Target sequence, an HNH endonuclease from Cyanophyceae (possibly one domain of it): MPMQRERYPDDWDAIALQIKTEAGWKCQECGRECRRSGETLSDFIDRVVTETPSQLLDEIIDKPARFILTVAHLNHIPEDCRRENLKALCSVCHCRYDLKAMARKKRLKREYHGQQRLFDLDN

Starting design, a 63-residue minibinder: DRKRFRILSFVSQYREGDRREFLFDVVDENGKPYDMLLIFKDGLMYINIYYNGRKVYEYVFPQ

Folding the sequences together gives this model.
């Protein structure tokens, strides 16, 4: 689903930067180190290469977008930028979080329609 | 289709001006060992693969 930028506050970039900085530029779910604002891929690798397991080094080189820190709205409402609703997540954890929400929404819709259909049949 | 490599270890890094290099020990799908030189220069990322000191593969990506 395309990003609805108009639903975000004008100062969103500043809000997001603060959340990421307070998280120490680490994913608050999986703990992976992420690229800082303005950090090139080579600067990022230089910063983390000696402490990073070889398997994760493969991922940094092969799929560098996975190491970009984003800010998720926990209730999925972009207008709601209260601190308790914001979490710094790498793109992998953010995507996984969004996918879980989509799957739950699908199940709830299915259960509702199933119950509604039973009422209709009995009428 | 591209030949796939796995990093076993980080060996060293080198920096000169805007050129940055990282050297890794790698293996292919069959466990055959190579050296991988990752180079960042002029907005590009180069991956050069060496076997017995000879460059046998090279790849270029935008950063």
């Amino acid at each position: 689903m395309p990003m609805q930028r108009e639903r975000y506050p004008d100062d969103w970039d500043a809000i997001a930067l603060q959340i990421k900085t307070e998280a120490g530029w680490k994913c608050q779910e999986c703990g992976r180190e992420c690229r800082r604002s303005g950090e090139t891929l080579s600067d990022f690798i230089d910063r983390v290469v000696t402490e990073t397991p070889s398997q994760l080094l493969d991922e940094i080189i092969d799929k560098p977008a996975r190491f970009i820190l984003t800010v998720a709205h926990l209730n999925h409402i972009p207008e709601d930028c209260r601190r308790e609703n914001l979490k710094a997540l790498c793109s992998v954890c953010h995507c996984r979080y969004d996918l879980k929400a989509m799957a739950r929404k699908k199940r709830l819709k299915r259960e509702y329609h199933g119950q509604q259909r039973l009422f209709d049949l009995d009428n | 289709d591209r030949k796939r490599f796995r990093i076993l270890s980080f060996v060293s890094q080198y920096r000169e001006g805007d050129r940055r290099e990282f050297l890794f020990d790698v293996v292919d799908e069959n466990g055959k060992p190579y050296d991988m030189l990752l180079i960042f220069k002029d907005g590009l990322m180069y991956i050069n693969i060496y076997y017995n000191g000879r460059k046998v593969y090279e790849y270029v990506f935008p950063q």

The site on the target was mostly helical, with V49, T50 and K63 in loops. It mixed hydrophobic residues (L41, I45, V49, L57, I61) with aspartates (D43, D46, D58, D62) and small polar residues (S42, T50, S54). All structures and outcomes here were computed, and only experiments could confirm them.

The starting binder met the site with its strands. On strand 1, I7 lay against target L57 and D58, F10 covered V49 and T50, and Q13 reached D46. On strand 2, R20 engaged target S42 and D43, F22 rested on I45 and D46, and F24 touched V49 and I61. On strand 3, L38 met target I61, and F40 sat against L41, S42 and I45. Each trial was made on the best design so far, called the baseline.

Trial 1 combined Q13K and K41E, and the predicted interaction was greatly reinforced. Binder Q13 had hydrogen-bonded to target D46. The lysine formed a salt bridge with that aspartate, packed against it and hydrogen-bonded to its backbone. Binder position 41, on strand 3, had no lasting contact in either form. The new charge pair was the likelier cause, although it was not tested alone. Both edits were carried forward.

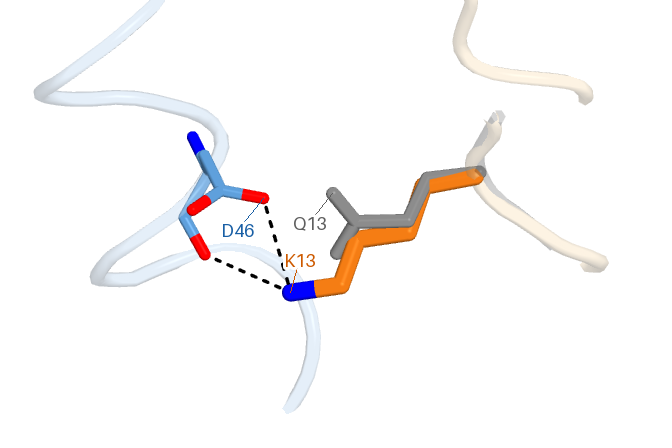
Q13K beside target D46, with the old binder laid onto the new pose, the old side chain in gray, the new one in orange and the target residue in blue. Throughout, dashed lines are the polar contacts of just the one model drawn; some don't hold up in repeat predictions, and the text doesn't count them.

In trial 2, I7Y and L8Q rendered the binder less sticky toward the target in the prediction. The tyrosine lay against target S54 and L57 but lacked the isoleucine's packing on D58 and its backbone hydrogen bonds to S54 and D58. Binder L38 also came away from target I61, while position 8 only grazed S54 before and after. The larger ring may have kept strand 1 from seating closely. Neither edit was kept.

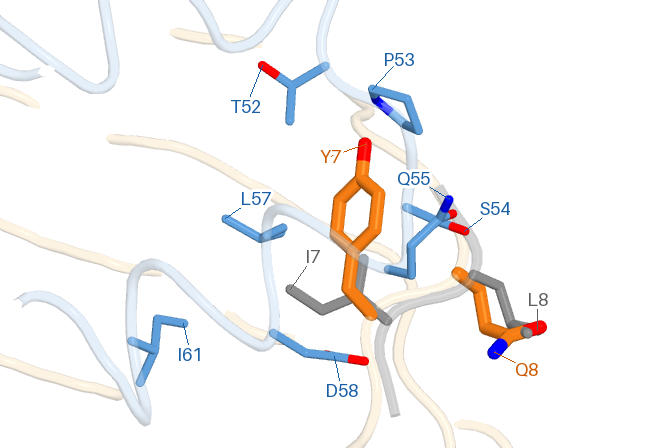
I7Y and L8Q near target S54, L57, D58 and I61.

Following K13N and F40Y in trial 3, the binder was predicted to bind far more weakly, and it could not be placed reliably on the target. Asparagine gave up the charge that had paired with target D46, and tyrosine added a hydroxyl to the ring that had rested on L41, S42 and I45. Either could have been responsible, and both were dropped.

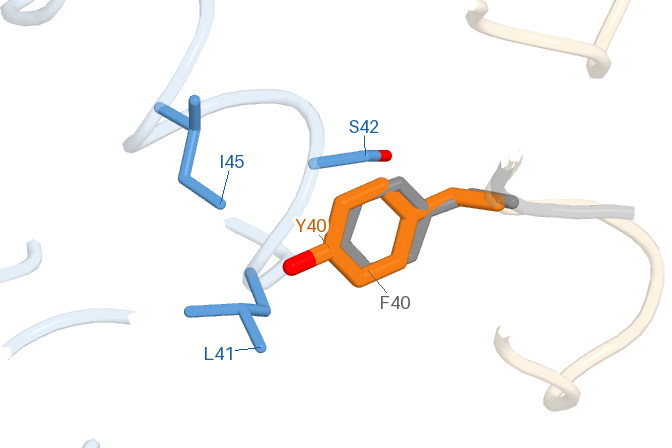
F40Y laid onto the earlier design's pose, with target L41, S42 and I45.

Trial 4 made F5M and R20H, and computed binding fell far below that of the baseline. No dependable pose emerged. Binder F5, in a loop, had only brushed target D58, whereas R20 had formed a salt bridge with D43 and a hydrogen bond to the backbone of S42. A shorter, mostly neutral histidine would struggle to reproduce these, though the loop edit could also have contributed.

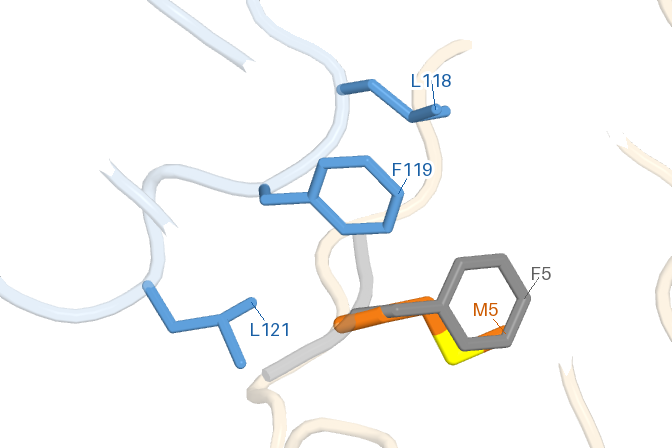
F5M laid onto the earlier design's pose, with target L118, F119 and L121.

Judged against the baseline, F40K in trial 5 conferred greatly diminished predicted binding. The variant had no convincing placement, and this time a single edit was responsible. The binder's phenyl ring had covered target L41, S42 and I45, a largely nonpolar patch that probably offered a charged, flexible lysine nothing to make up for being shielded from water.

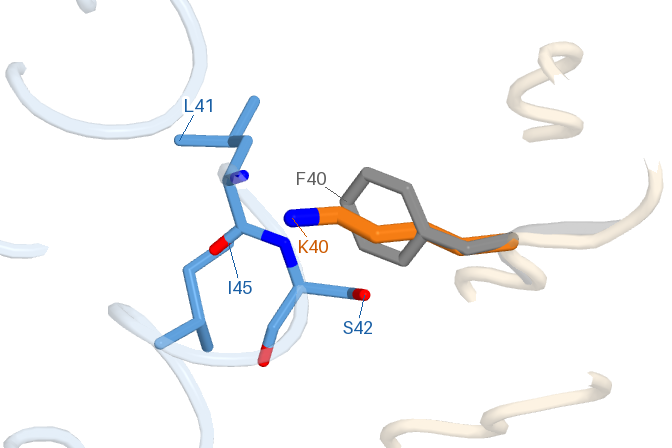
F40K laid onto the earlier design's pose, facing target L41, S42 and I45.

In trial 6, the R6M variant was predicted to bind far less tightly than the baseline, with no trustworthy pose. Binder R6, on strand 1, had made only glancing contact with target D58, so the contacts did not explain so large a loss. The baseline remained the design from trial 1.

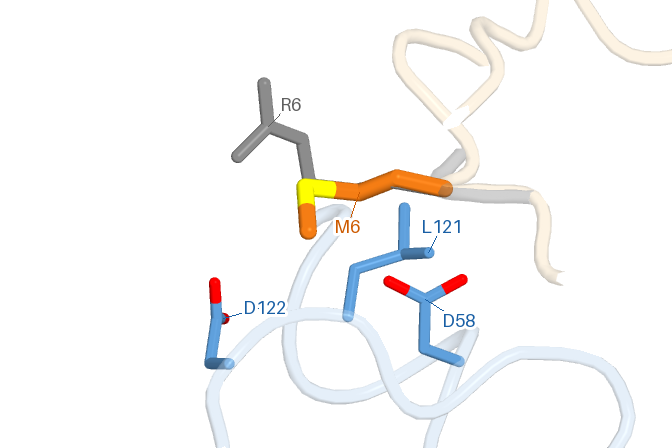
R6M laid onto the earlier design's pose, near target D58, L121 and D122.

With D35K in trial 7, the modelled interaction was reinforced. Neither side chain at this strand 3 position of the binder touched the target steadily, so direct contacts gave no explanation. Replacing a negative charge with a positive one may have improved longer-range attraction to the aspartate-rich site. D35K joined Q13K and K41E in the baseline.

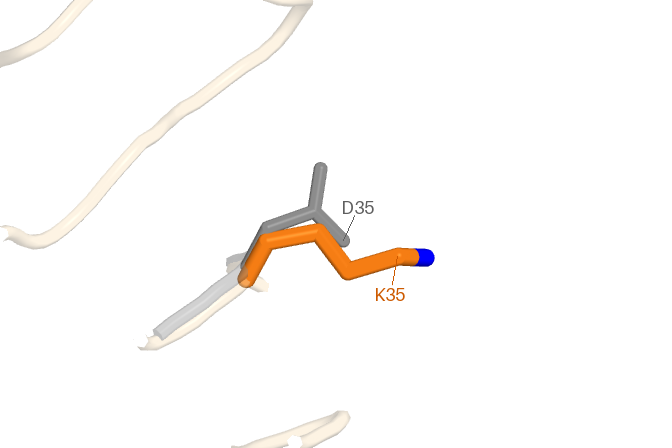
D35K, with no target residue close enough to be drawn.

In trial 8, I7N and M45F left the modelled binder less sticky toward the target. On strand 4, the phenylalanine packed against target L41 and I61, which the methionine had hardly reached. However, binder N7 kept S54 and L57 while losing D58, and binder K13 and R20 lost their hydrogen bonds to the target backbone. New salt bridges from binder R2 and R4 to target D58 and D62 apparently did not compensate, and the pair was set aside.

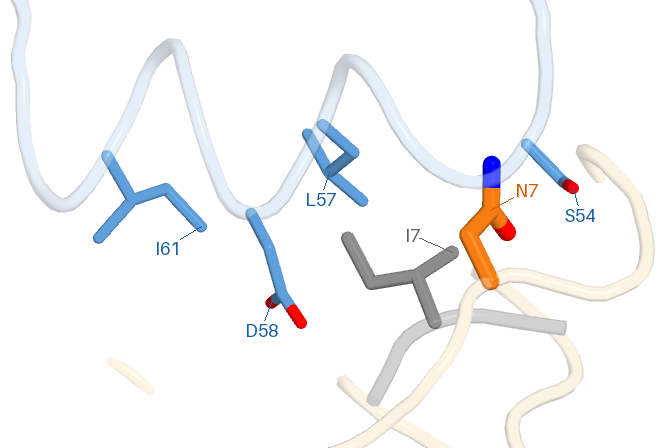
I7N among target S54, L57, D58 and I61.

After F10L and K13Y in trial 9, the binder was expected to bind much more weakly. The smaller leucine held target V49 but no longer reached T50. The tyrosine still touched and hydrogen-bonded to target D46, but could not form the salt bridge. Binder F24 also left target I61, while M45 moved onto it. Less coverage of the target loop and loss of the charge pair were both plausible causes.

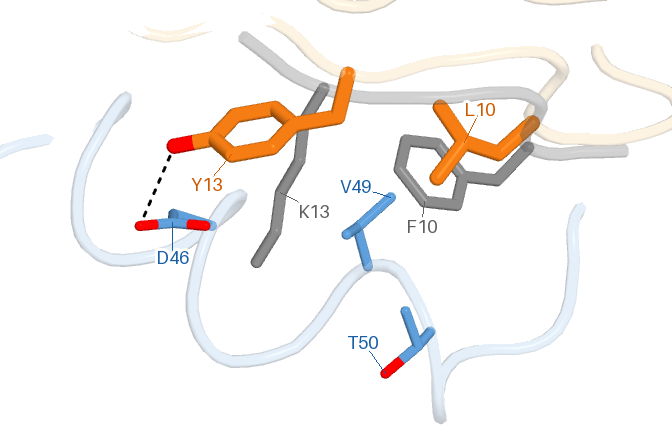
F10L and K13Y with target D46, V49 and T50.

For R20Y and F24L in trial 10, predicted binding was far worse than the baseline's. The tyrosine hydrogen-bonded to target D46 in place of the arginine's links to D43 and the S42 backbone, and binder R15 took over the salt bridge with D43. The leucine lost the ring's packing against target V49 and I61 and merely skimmed L57. Since the charge pair was replaced, the lost packing may have mattered more, but the trial could not separate the edits.

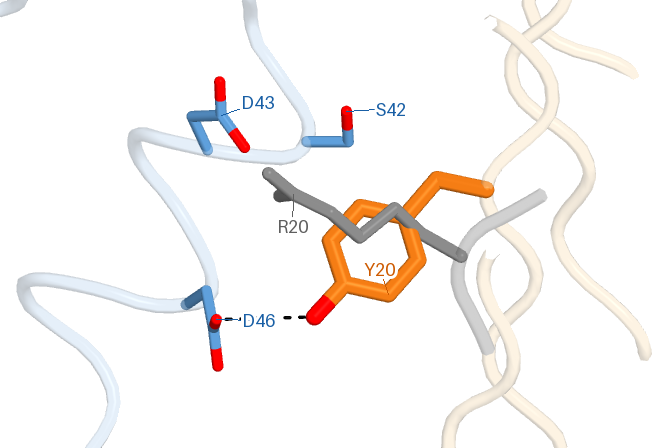
R20Y beside target S42, D43 and D46.

Trial 11 paired I7N with F22I, and the computed interaction was severely undermined. The pose shifted, leaving binder N7 against target L57 alone, without the backbone hydrogen bonds. Where F22 had rested on target I45 and D46, the isoleucine made only faint contact, and binder F10 and F24 lost target V49 and I61 respectively. Removing hydrophobic bulk from two strands at once probably unseated the sheet.

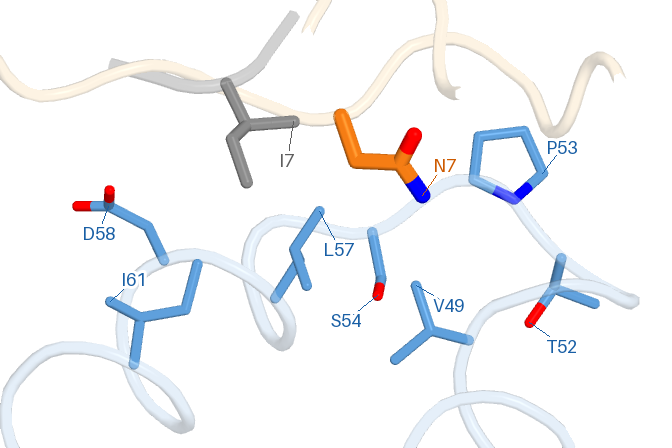
I7N with target V49, S54, L57, D58 and I61 nearby.

In trial 12, R6Q conferred essentially no change in predicted binding relative to the baseline. The glutamine grazed target D58 just as the arginine had. A positive charge therefore seemed unnecessary at binder position 6, at least on this baseline, and the earlier methionine result may have reflected a preference for a polar side chain. R6 was retained.

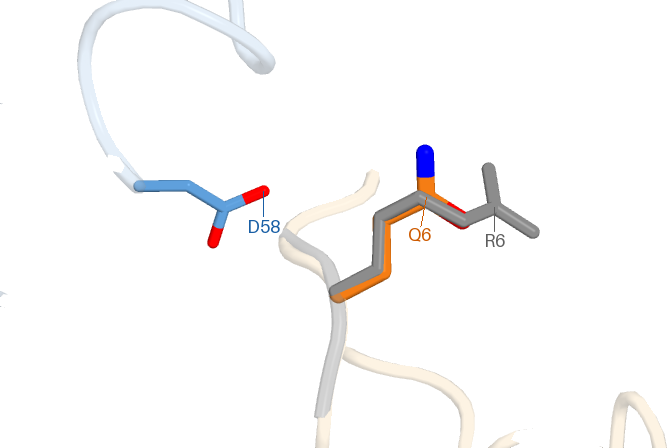
R6Q next to target D58.

The F22Y and F24V variant of trial 13 formed a complex predicted to be less tight than the baseline's. The tyrosine hydrogen-bonded to target D46 and the backbone of S42 but gave up I45, and the short valine made no steady contact where F24 had met V49 and I61. The binder shifted, and its I7 and F10 lost some of their contacts. The new polar bonds seemed a poor exchange for hydrophobic packing, and the baseline stood.

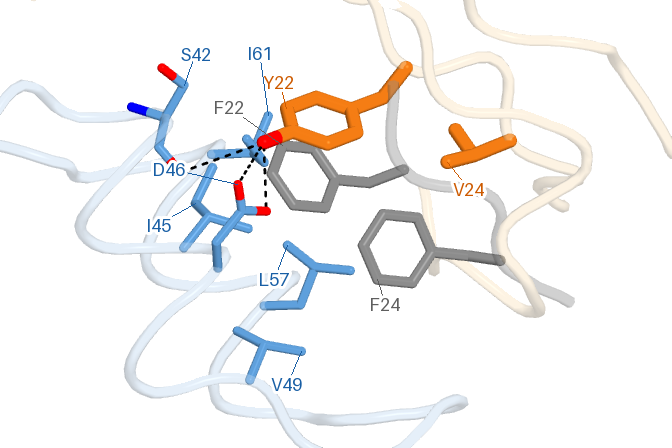
F22Y and F24V across from target S42, I45, D46, V49 and I61.

With M36I and F40H in trial 14, the predicted interaction was badly undermined, and no reliable pose was found. Binder M36, on strand 3, had scarcely touched target I61. Histidine put a smaller, polar ring where F40 had covered target L41 and I45, which made it the likelier cause given the F40K result, though M36I could not be excluded.

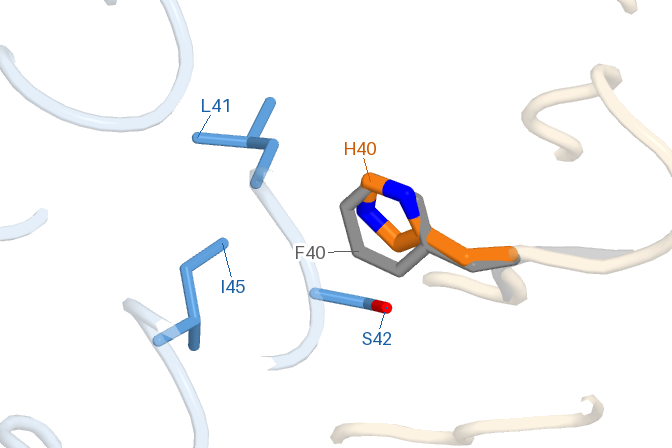
F40H laid onto the earlier design's pose, beside target L41, S42 and I45.

In trial 15, R20F and F40L rendered the binder far less sticky in the prediction, and its position on the target was uncertain. Phenylalanine could supply neither the arginine's salt bridge to target D43 nor a side-chain hydrogen bond to S42, and leucine offered less surface to L41 and I45. Both binder positions had met the target around S42, so the losses may have compounded.

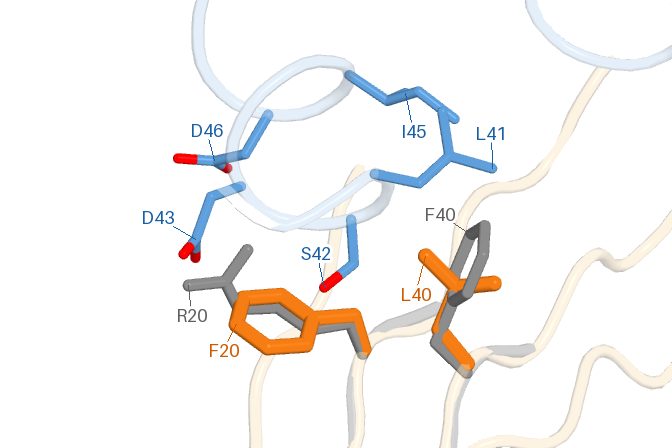
R20F and F40L laid onto the earlier design's pose, with target L41, S42, D43, I45 and D46.

Following L8K and R20N in trial 16, the binder was predicted to bind about as strongly as before. Binder position 8 still only brushed target S54. The asparagine hydrogen-bonded to target S42, and binder R15 picked up the salt bridge with D43. Together they apparently covered the arginine's roles, suggesting that R20 itself was replaceable. The edits were not carried forward.

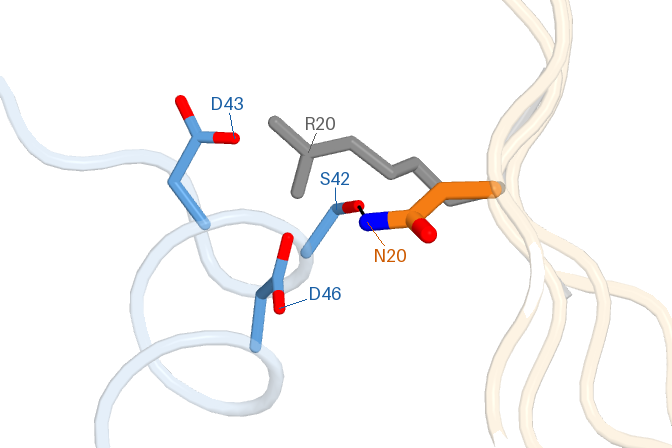
R20N near target S42, D43 and D46.

For L8Q and F40L in trial 17, computed binding was worse than the baseline's. Binder position 8 stayed marginal, while the leucine kept target S42 but lost L41 and I45. This suggested that position 40 needed the ring's size as well as its hydrophobicity, although the edit was not isolated. The milder loss than in trial 15 hinted that R20F had added to the damage there.

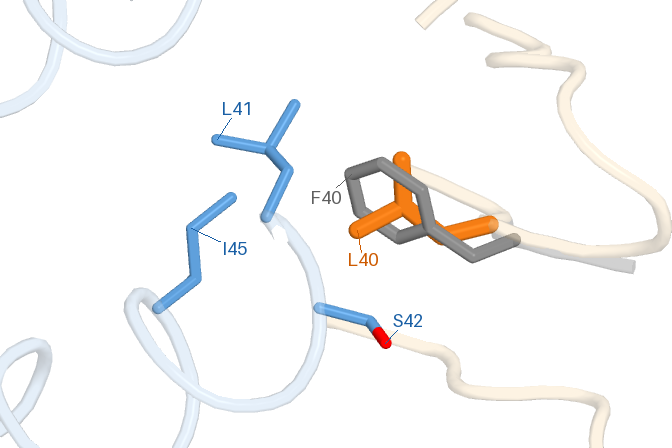
F40L with target L41, S42 and I45.

Judged against the baseline, K13R and D25N in trial 18 conferred improved predicted binding. The arginine kept the salt bridge to target D46 and the hydrogen bond to its backbone. Binder position 25, on strand 2, had no steady contact, but the edit removed a negative charge. Elsewhere, binder R2 gained a salt bridge with target D58 and packing on D62, and M45 met target I61 as F24 left it. Those contacts or the more positive net charge may have helped, and neither edit could be credited alone. Both were kept.

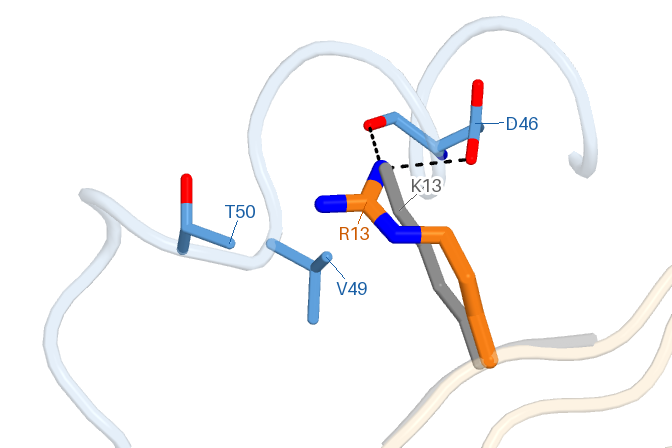
K13R beside target D46, V49 and T50.

The design from trial 18 was the best overall. It carried Q13R, D25N, D35K and K41E, had a confidently modelled interface, and was predicted to bind far better than the start.

Final sequence: DRKRFRILSFVSRYREGDRREFLFNVVDENGKPYKMLLIFEDGLMYINIYYNGRKVYEYVFPQ

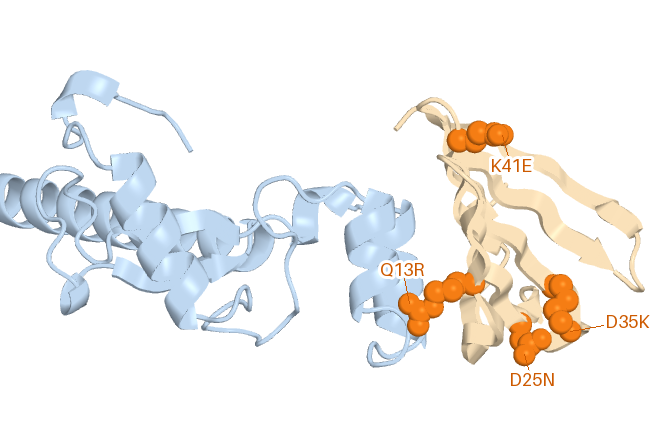
The whole final complex, with the target in pale blue, the binder in pale orange and the side chains that differ from the start as orange spheres.

For this target, the predictions favored a hydrophobic sheet face bordered by positive charges. The clearest requirement was phenylalanine at binder position 40, over target L41, S42 and I45, since every variant replacing it lost ground. They also favored binder I7 against target S54, L57 and D58 with its backbone hydrogen bonds intact, F10 on V49 and T50, F22 on I45 and D46, and F24 on V49, though that evidence came from paired edits. Binder L38 and M45 covered target I61 in the final model.

Around this core, the predictions favored lysine or arginine at binder position 13 to pair with target D46. Position 20 suited arginine, or asparagine bonding to target S42 while binder R15 served D43. Binder R2 reached target D58 and D62, and both variants that removed a binder aspartate away from the interface improved. The changes to avoid were smaller or more polar replacements for the interface phenylalanines, tyrosine or asparagine at position 7, a neutral residue at 13, an aromatic ring at 20, and methionine at 6, even though that position hardly met the target.